# A nanobody against KhpA

The target is KhpA, an RNA-binding protein from Verrucomicrobiae. The site spans a helical surface, a neighbouring strand and nearby loops.

Target sequence: MQKYVEFVIKGLVENPDAMQIETEEKEGLTVFKVKLHPDDMGKVIGKQGNTINAIRGLLQAGSAKVNERCALEVTELEV

Starting nanobody: QVQLQESGGGLVQAGGSLRLSCAASGGTISRYYMAWFRQAPGKAREFAAGISRSGGYTDYEDSVKGRFTISRDNAKNTMYLQMNSLKPEDTAVYYCAAAVGYDYSYLRFYGRYAYWGKGTQVTVSS

A model of the two together, with the target as the first chain:
């Protein structure tokens, strides 16, 4: 599922080389923590969260097929 | 544990400006993403503007975009809302709010905010 998240988000942003993904395992949940350049946050979140929620919907559907639990978080790059 | 206090509200004529401040005590705001919500008479409390922990990402409700500017000064433990070109429909109680976390996809979400000020009244007359 990480490659799905990378592919989709890199297609939405203007600074794909600045993007970082950290994975955290928590009680059977895999959390993809996507760190973005500030100028790209709005492009990934979308108006009223519509874009990020579409990404989450497909992530949840794909992860259920392989019996995984996945979540997506979007934050700014740590500098 | 952090306590928030708004100031800078008042009566202003349409087309005028106000600057709201949200001072924090009992903790530092640098750990919180923050927002301003507003509540007009007879309406639900609604998102107006939000800001990331660093201030690098901001978001605005469509009706205030281009007129309002959210900012923060973590060294002064204070968040601000500069309101320009005010309209009568901006009349509301304005609340500052703070939330722990890093996921800014929830910046607009009322239910994620754990800490709230008591509100400051903004009244815009025609």
């Amino acid at each position: 599922m990480q490659k799905y998240v990378e592919f989709v988000i890199k297609g939405l942003v203007e600074n794909p080389d600045a993007m970082q993904i950290e994975t955290e395992e928590k009680e059977g949940l895999t959390v993809f923590k996507v760190k973005l350049h500030p100028d790209d946050m709005g492009k990934v979140i979308g108006k009223q969260g519509n874009t990020i929620n579409a990404i989450r919907g497909l992530l949840q559907a794909g992860s259920a097929k392989v019996n995984e639990r996945c979540a997506l978080e979007v934050t700014e790059l740590e500098v | 544990q952090v306590q928030l206090q708004e100031s800078g509200g008042g009566l202003v004529q349409a087309g005028g400006s106000l600057r709201l401040s949200c001072a924090a005590s009992g903790g530092t705001i640098s750990r919180y993403y923050m927002a301003w919500f507003r509540q007009a008479p007879g309406k639900a409390r609604e998102f107006a503007a939000g800001i990331s922990r660093s201030g690098g990402y901001t978001d605005y409700e469509d009706s205030v975009k281009g007129r309002f500017t959210i900012s923060r000064d973590n060294a002064k433990n204070t968040m601000y809302l500069q309101m320009n070109s005010l309209k009568p429909e901006d009349t509301a109680v304005y609340y500052c709010a703070a939330a722990v976390g890093y996921d800014y996809s929830y910046l607009r979400f009322y239910g994620r905010y754990a800490y709230w000020g008591k509100g400051t009244q903004v009244t815009v007359s025609s």

Numbering is sequential along each chain, not by an antibody scheme. The binder's CDR2 meets target M41, I45 and E76. Its CDR3 follows the target strand from E73 to E76 and reaches the helices, while framework D62 forms a salt bridge with target K47.

All structures and binding effects here are computed, not measured. Each candidate alters the binder and is compared with the reference, the best design up to that point.

## Y102->F/Y104->M

In CDR3, Y102 makes a backbone hydrogen bond to target T75. Y104 lies against target M41, T75 and E76, hydrogen-bonds to E76 and pairs backbones with V74. With Y102->F/Y104->M, the predicted hold on the target tightens greatly, and this becomes the reference.

F102 keeps its backbone bond and adds packing against target K33, K35 and E73 to T75. M104 retains the M41, T75 and V74 contacts but loses E76, and binder R53 gains a hydrogen bond to T75. Better nonpolar packing may explain the gain, though this candidate cannot separate the changes.

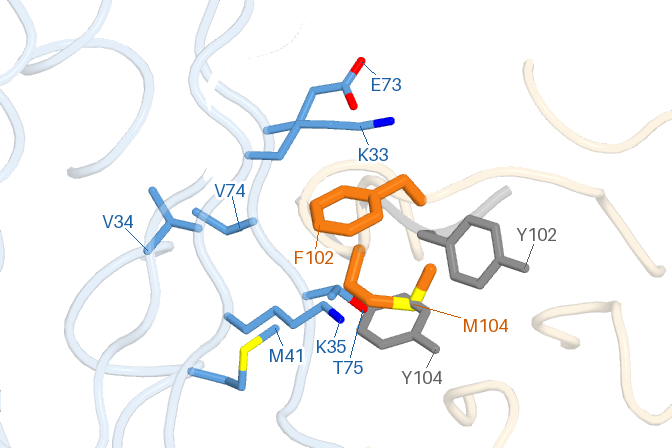
Y102->F/Y104->M near target K33, K35, M41 and T75, with old side chains gray, new ones orange and target residues blue. Only one of the repeated predictions is pictured each time, with dashes for its possible hydrogen bonds; the discussion ignores those that don't recur across predictions.

## F102->Y

F102 rests on target K33, K35 and E73 to T75. With its hydroxyl restored, the binder is predicted to bind more weakly than the reference, so F102 stays.

Only the backbone bond survives at this position, and binder R53 loses its bond to target T75. The hydroxyl probably keeps the ring from settling against the strands.

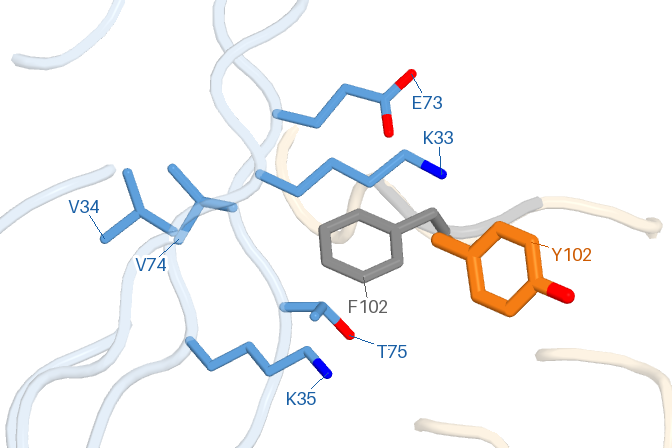
F102->Y beside target K33 to K35 and E73 to T75.

## R108->I

R108, in CDR3, only grazes target Q48. If it becomes isoleucine, affinity will probably fall sharply.

The complex cannot be modelled reliably, and so slight a contact does not explain why. The arginine, which is retained, may support the loop's shape.

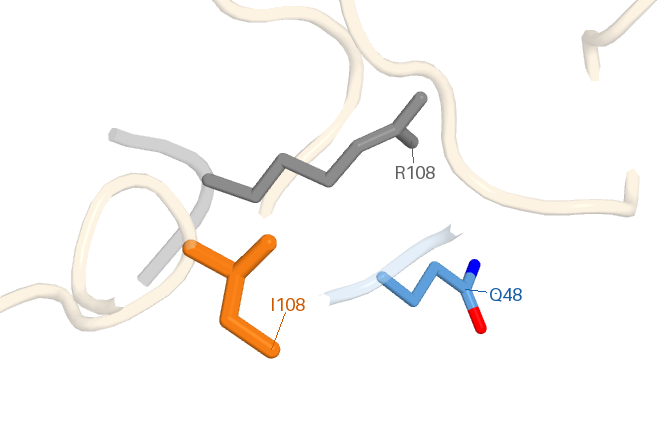
R108->I near target Q48.

## R53->T/Y57->E

In CDR2, R53 hydrogen-bonds to target T75, and Y57 covers target M41 and I45. For this variant, binding probably deteriorates severely, and it is set aside.

No dependable arrangement emerges. Threonine may be too short to reach T75, and glutamate brings charge to a nonpolar patch; either could be responsible.

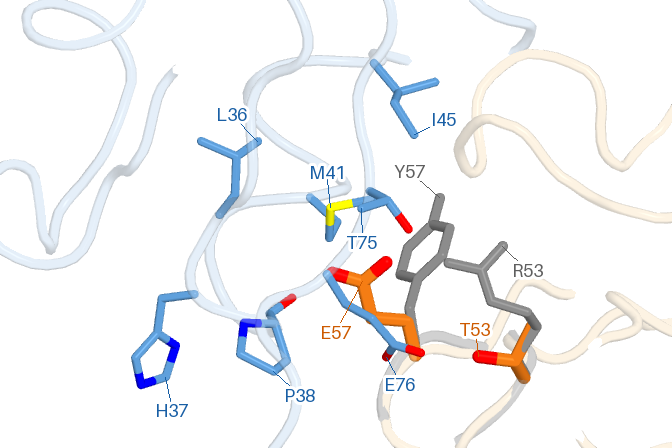
R53->T/Y57->E laid onto the reference pose, near target M41, I45, T75 and E76.

## S52->G/S105->I

S52, in CDR2, hydrogen-bonds to target E76. S105, in CDR3, nestles against target I45 and I52 and hydrogen-bonds to target R56. With both replaced, the modelled hold loosens greatly, and neither change is kept.

The binder's placement is uncertain. Both hydroxyls are gone, and isoleucine may crowd the helices, but the effects cannot be separated here.

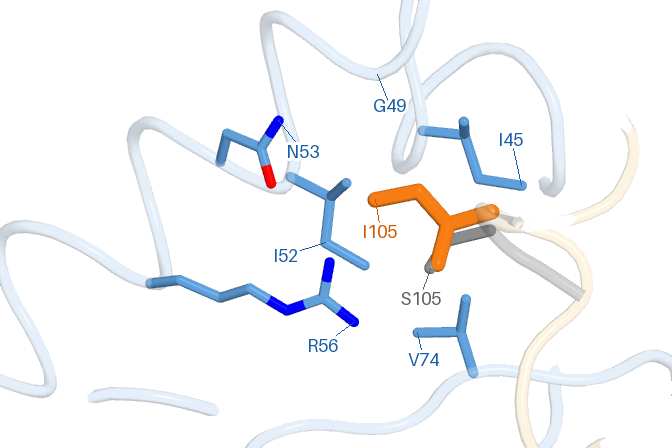
S105->I laid onto the reference pose, near target I45, I52 and R56.

## G56->S/Y57->P

Binder G56 brushes target P38 and E76, and Y57 sits on target M41 and I45. This candidate is expected to bind far more weakly than the reference, which stands.

No trustworthy complex results. Losing a flexible glycine while adding a rigid proline could distort CDR2, besides removing the aromatic ring.

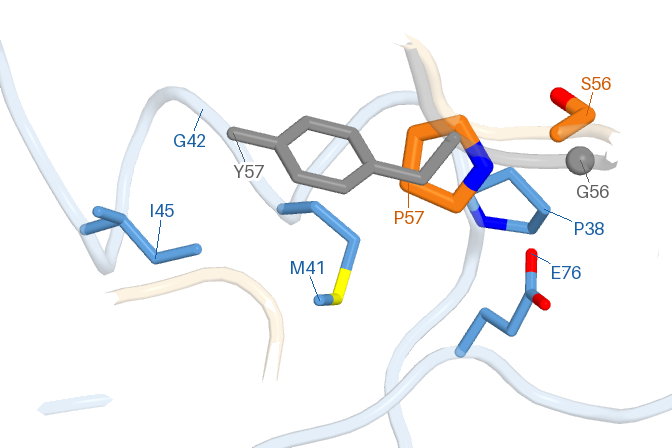
G56->S/Y57->P laid onto the reference pose, near target P38, M41, I45 and E76.

## Y57->R/Y106->D

Y57 contacts target M41 and I45, while Y106, in CDR3, just reaches target R56. With these changes, affinity will probably drop steeply, so both tyrosines stay.

The model finds no convincing fit. Arginine may suit the nonpolar patch poorly, and any attraction between aspartate and target R56 appears insufficient.

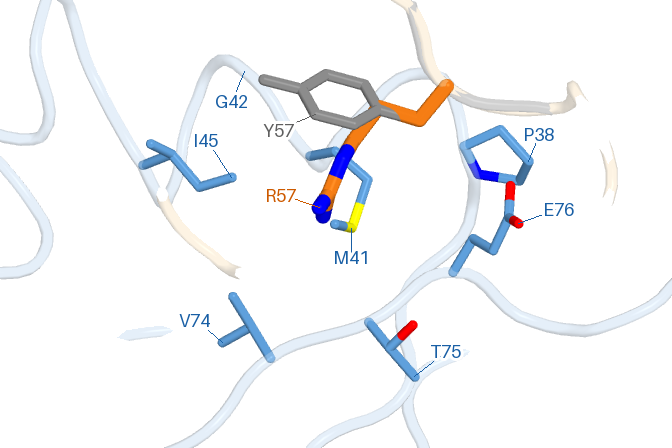
Y57->R laid onto the reference pose, near target M41, I45 and E76.

## R53->T/S54->R

R53 bonds to target T75, and S54, also in CDR2, hydrogen-bonds to target E76 through backbone and side chain. For this variant, binding probably becomes much worse, and it is dropped.

Its position on the target is unresolved. Moving the positive charge along the loop seems not to compensate for the original bonds, despite the nearby target glutamates.

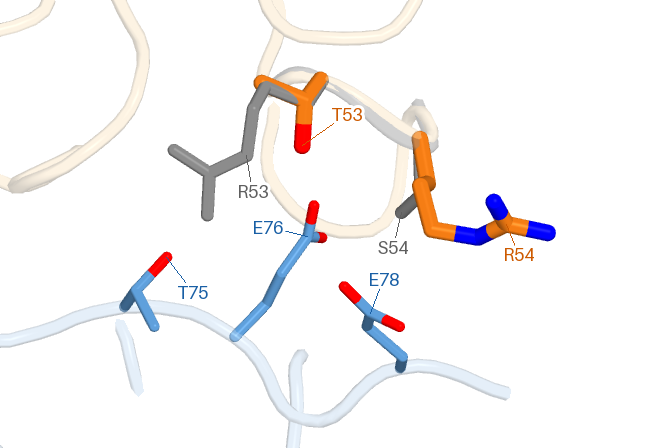
R53->T/S54->R laid onto the reference pose, near target T75, E76 and E78.

## Y57->N

Here the ring lying on target M41 and I45 is replaced alone. With Y57->N, the computed hold loosens markedly, and tyrosine is kept.

There is no reliable structure to inspect. A short polar amide probably cannot cover this patch, which could also account for the earlier Y57 results.

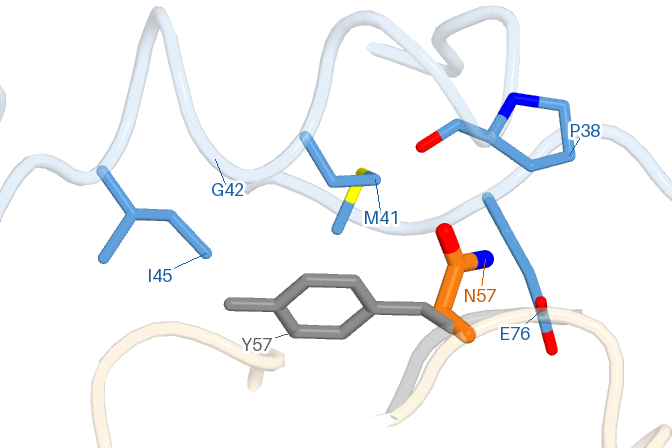
Y57->N laid onto the reference pose, near target M41, G42 and I45.

## S54->W/M104->N

S54 bonds to target E76; M104 lies against target M41 and T75 and pairs backbones with V74. This binder is predicted to bind far more weakly than the reference and goes no further.

Its docking is doubtful. Asparagine may sacrifice nonpolar packing, or tryptophan may be too bulky.

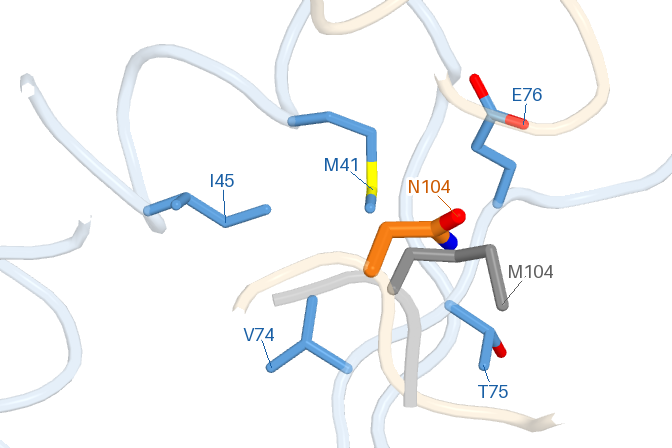
M104->N near target M41, V74 and T75.

## Y57->P

Proline now replaces the tyrosine on target M41 and I45, with binder G56 intact. Affinity will probably decrease sharply, so the reference holds.

No credible complex forms in the model. Proline alone is enough for this loss, plausibly because it lacks both the aromatic ring and a backbone NH.

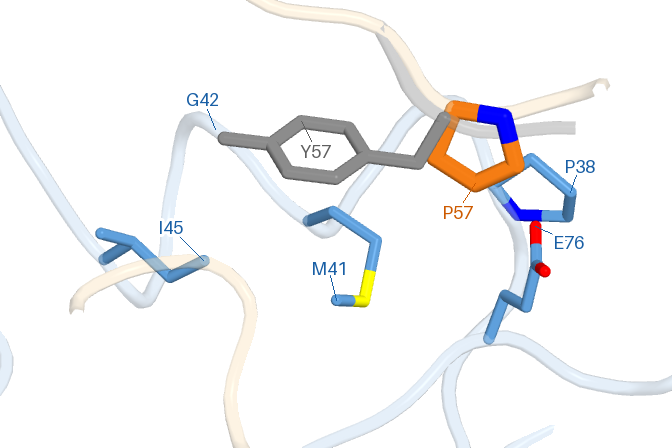
Y57->P laid onto the reference pose, near target P38, M41 and I45.

## F102->I

F102 spreads across target K33, K35 and E73 to T75. For the isoleucine variant, binding probably deteriorates greatly, and F102 remains.

The binding geometry is uncertain. Hydrophobicity alone seems insufficient; a flat ring may fit where a branched chain does not.

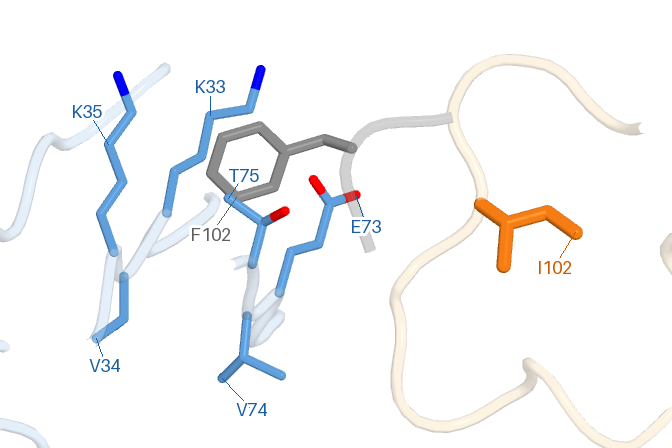
F102->I laid onto the reference pose, near target K33, K35 and T75.

## S54->Y

S54 engages target E76 through backbone and hydroxyl. With S54->Y, the predicted hold tightens substantially, and this becomes the reference.

Y54 keeps the backbone bond and trades the side-chain bond for packing against target E76 and E78. Its ring probably covers their nonpolar stems. Arginine and tryptophan came with other changes, so tyrosine may not be unique here.

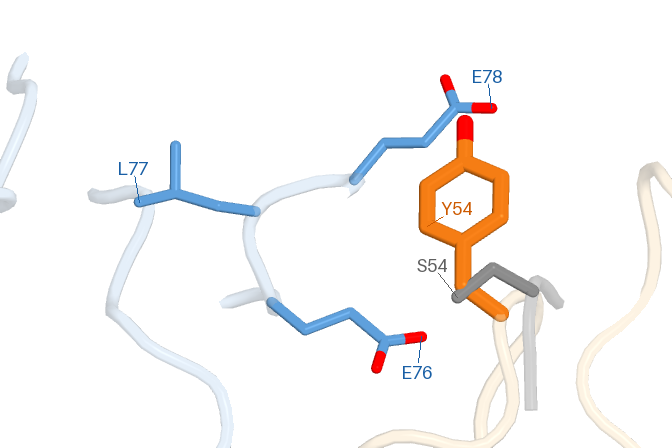
S54->Y beside target E76, L77 and E78.

## S105->E/Y106->G

S105 sits against target I45 and I52 and bonds to target R56, which Y106 lightly contacts. This candidate is expected to bind much more weakly than the reference and is discarded.

The model cannot place it with confidence. Glutamate may be too large and charged beside the isoleucines, or glycine may slacken CDR3.

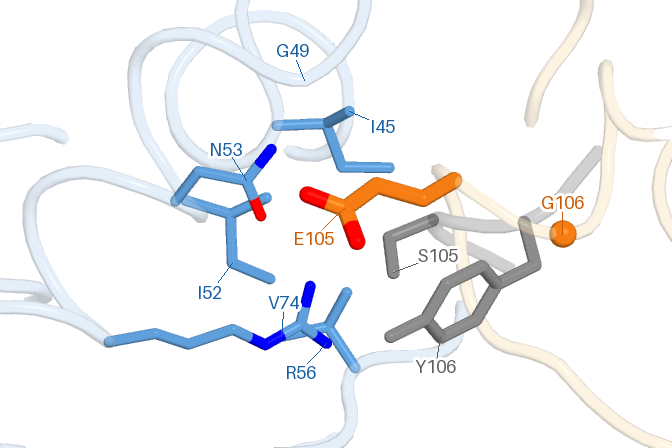
S105->E/Y106->G laid onto the reference pose, near target I45, I52 and R56.

## S52->G/F102->H

S52 hydrogen-bonds to target E76, and F102 lies over target K33 to K35 and E73 to T75. With these changes, affinity will probably increase, and this becomes the reference.

G52 only skims target E76, and H102 only skims V74 and T75. Elsewhere, binder Y54 gains packing on target L77 and M104 on E76, while Y57 leaves I45. A slight reseating may outweigh the lost contacts, but neither change can take sole credit. Glycine's acceptance here casts suspicion on S105->I in the earlier pairing.

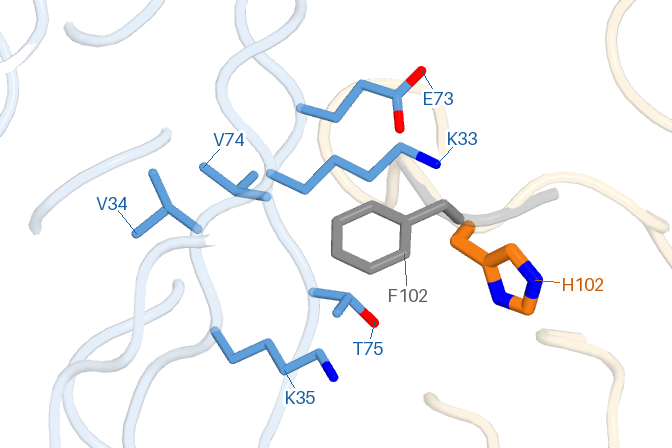
F102->H beside target K33 to K35 and E73 to T75.

## G56->S/Y57->P

In this reference, binder G56 and Y57 both make backbone hydrogen bonds to target E76, and Y57 rests on target M41 and G42. For this variant, binding probably deteriorates severely, and the reference stands.

Again the complex is unresolved. Proline cannot donate a backbone hydrogen bond and may disrupt the turn around E76.

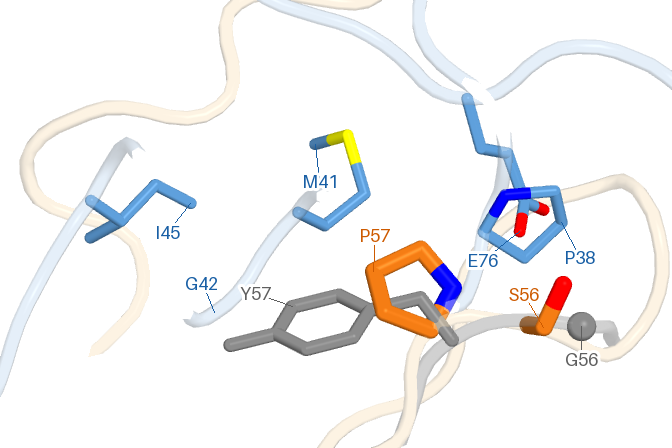
G56->S/Y57->P laid onto the reference pose, near target M41, G42 and E76.

## What KhpA wants from a binder

The best design carries S52->G/S54->Y/Y102->H/Y104->M. It is predicted to bind far better than the start, with a confidently modelled interface.

Final nanobody: QVQLQESGGGLVQAGGSLRLSCAASGGTISRYYMAWFRQAPGKAREFAAGIGRYGGYTDYEDSVKGRFTISRDNAKNTMYLQMNSLKPEDTAVYYCAAAVGHDMSYLRFYGRYAYWGKGTQVTVSS

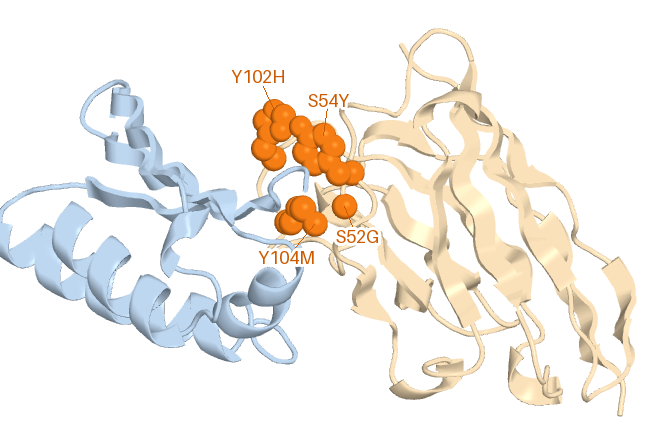
The final complex, with target pale blue, binder pale orange and side chains that differ from the start as orange spheres.

The predictions favor a CDR2 whose backbone, from R53 to Y57, hydrogen-bonds to target E76. They favor tyrosine at binder position 54, against target E76 to E78, and at 57, over target M41 and G42.

In CDR3, the preferred design has nonpolar M104 against target M41 and T75, pairing backbones with V74, and small, polar S105 beside target I45, I52 and R56. Position 102 appears to suit a compact ring: phenylalanine, or histidine alongside G52. Binder D103 and D62 form salt bridges with target R56 and K47 respectively, though neither is varied.

The predictions disfavor asparagine or proline at binder position 57, tyrosine or isoleucine at 102, and isoleucine at 108. Charge at 57, larger residues at 105 and loss of R53 or Y106 also look risky, but that evidence comes only from paired changes.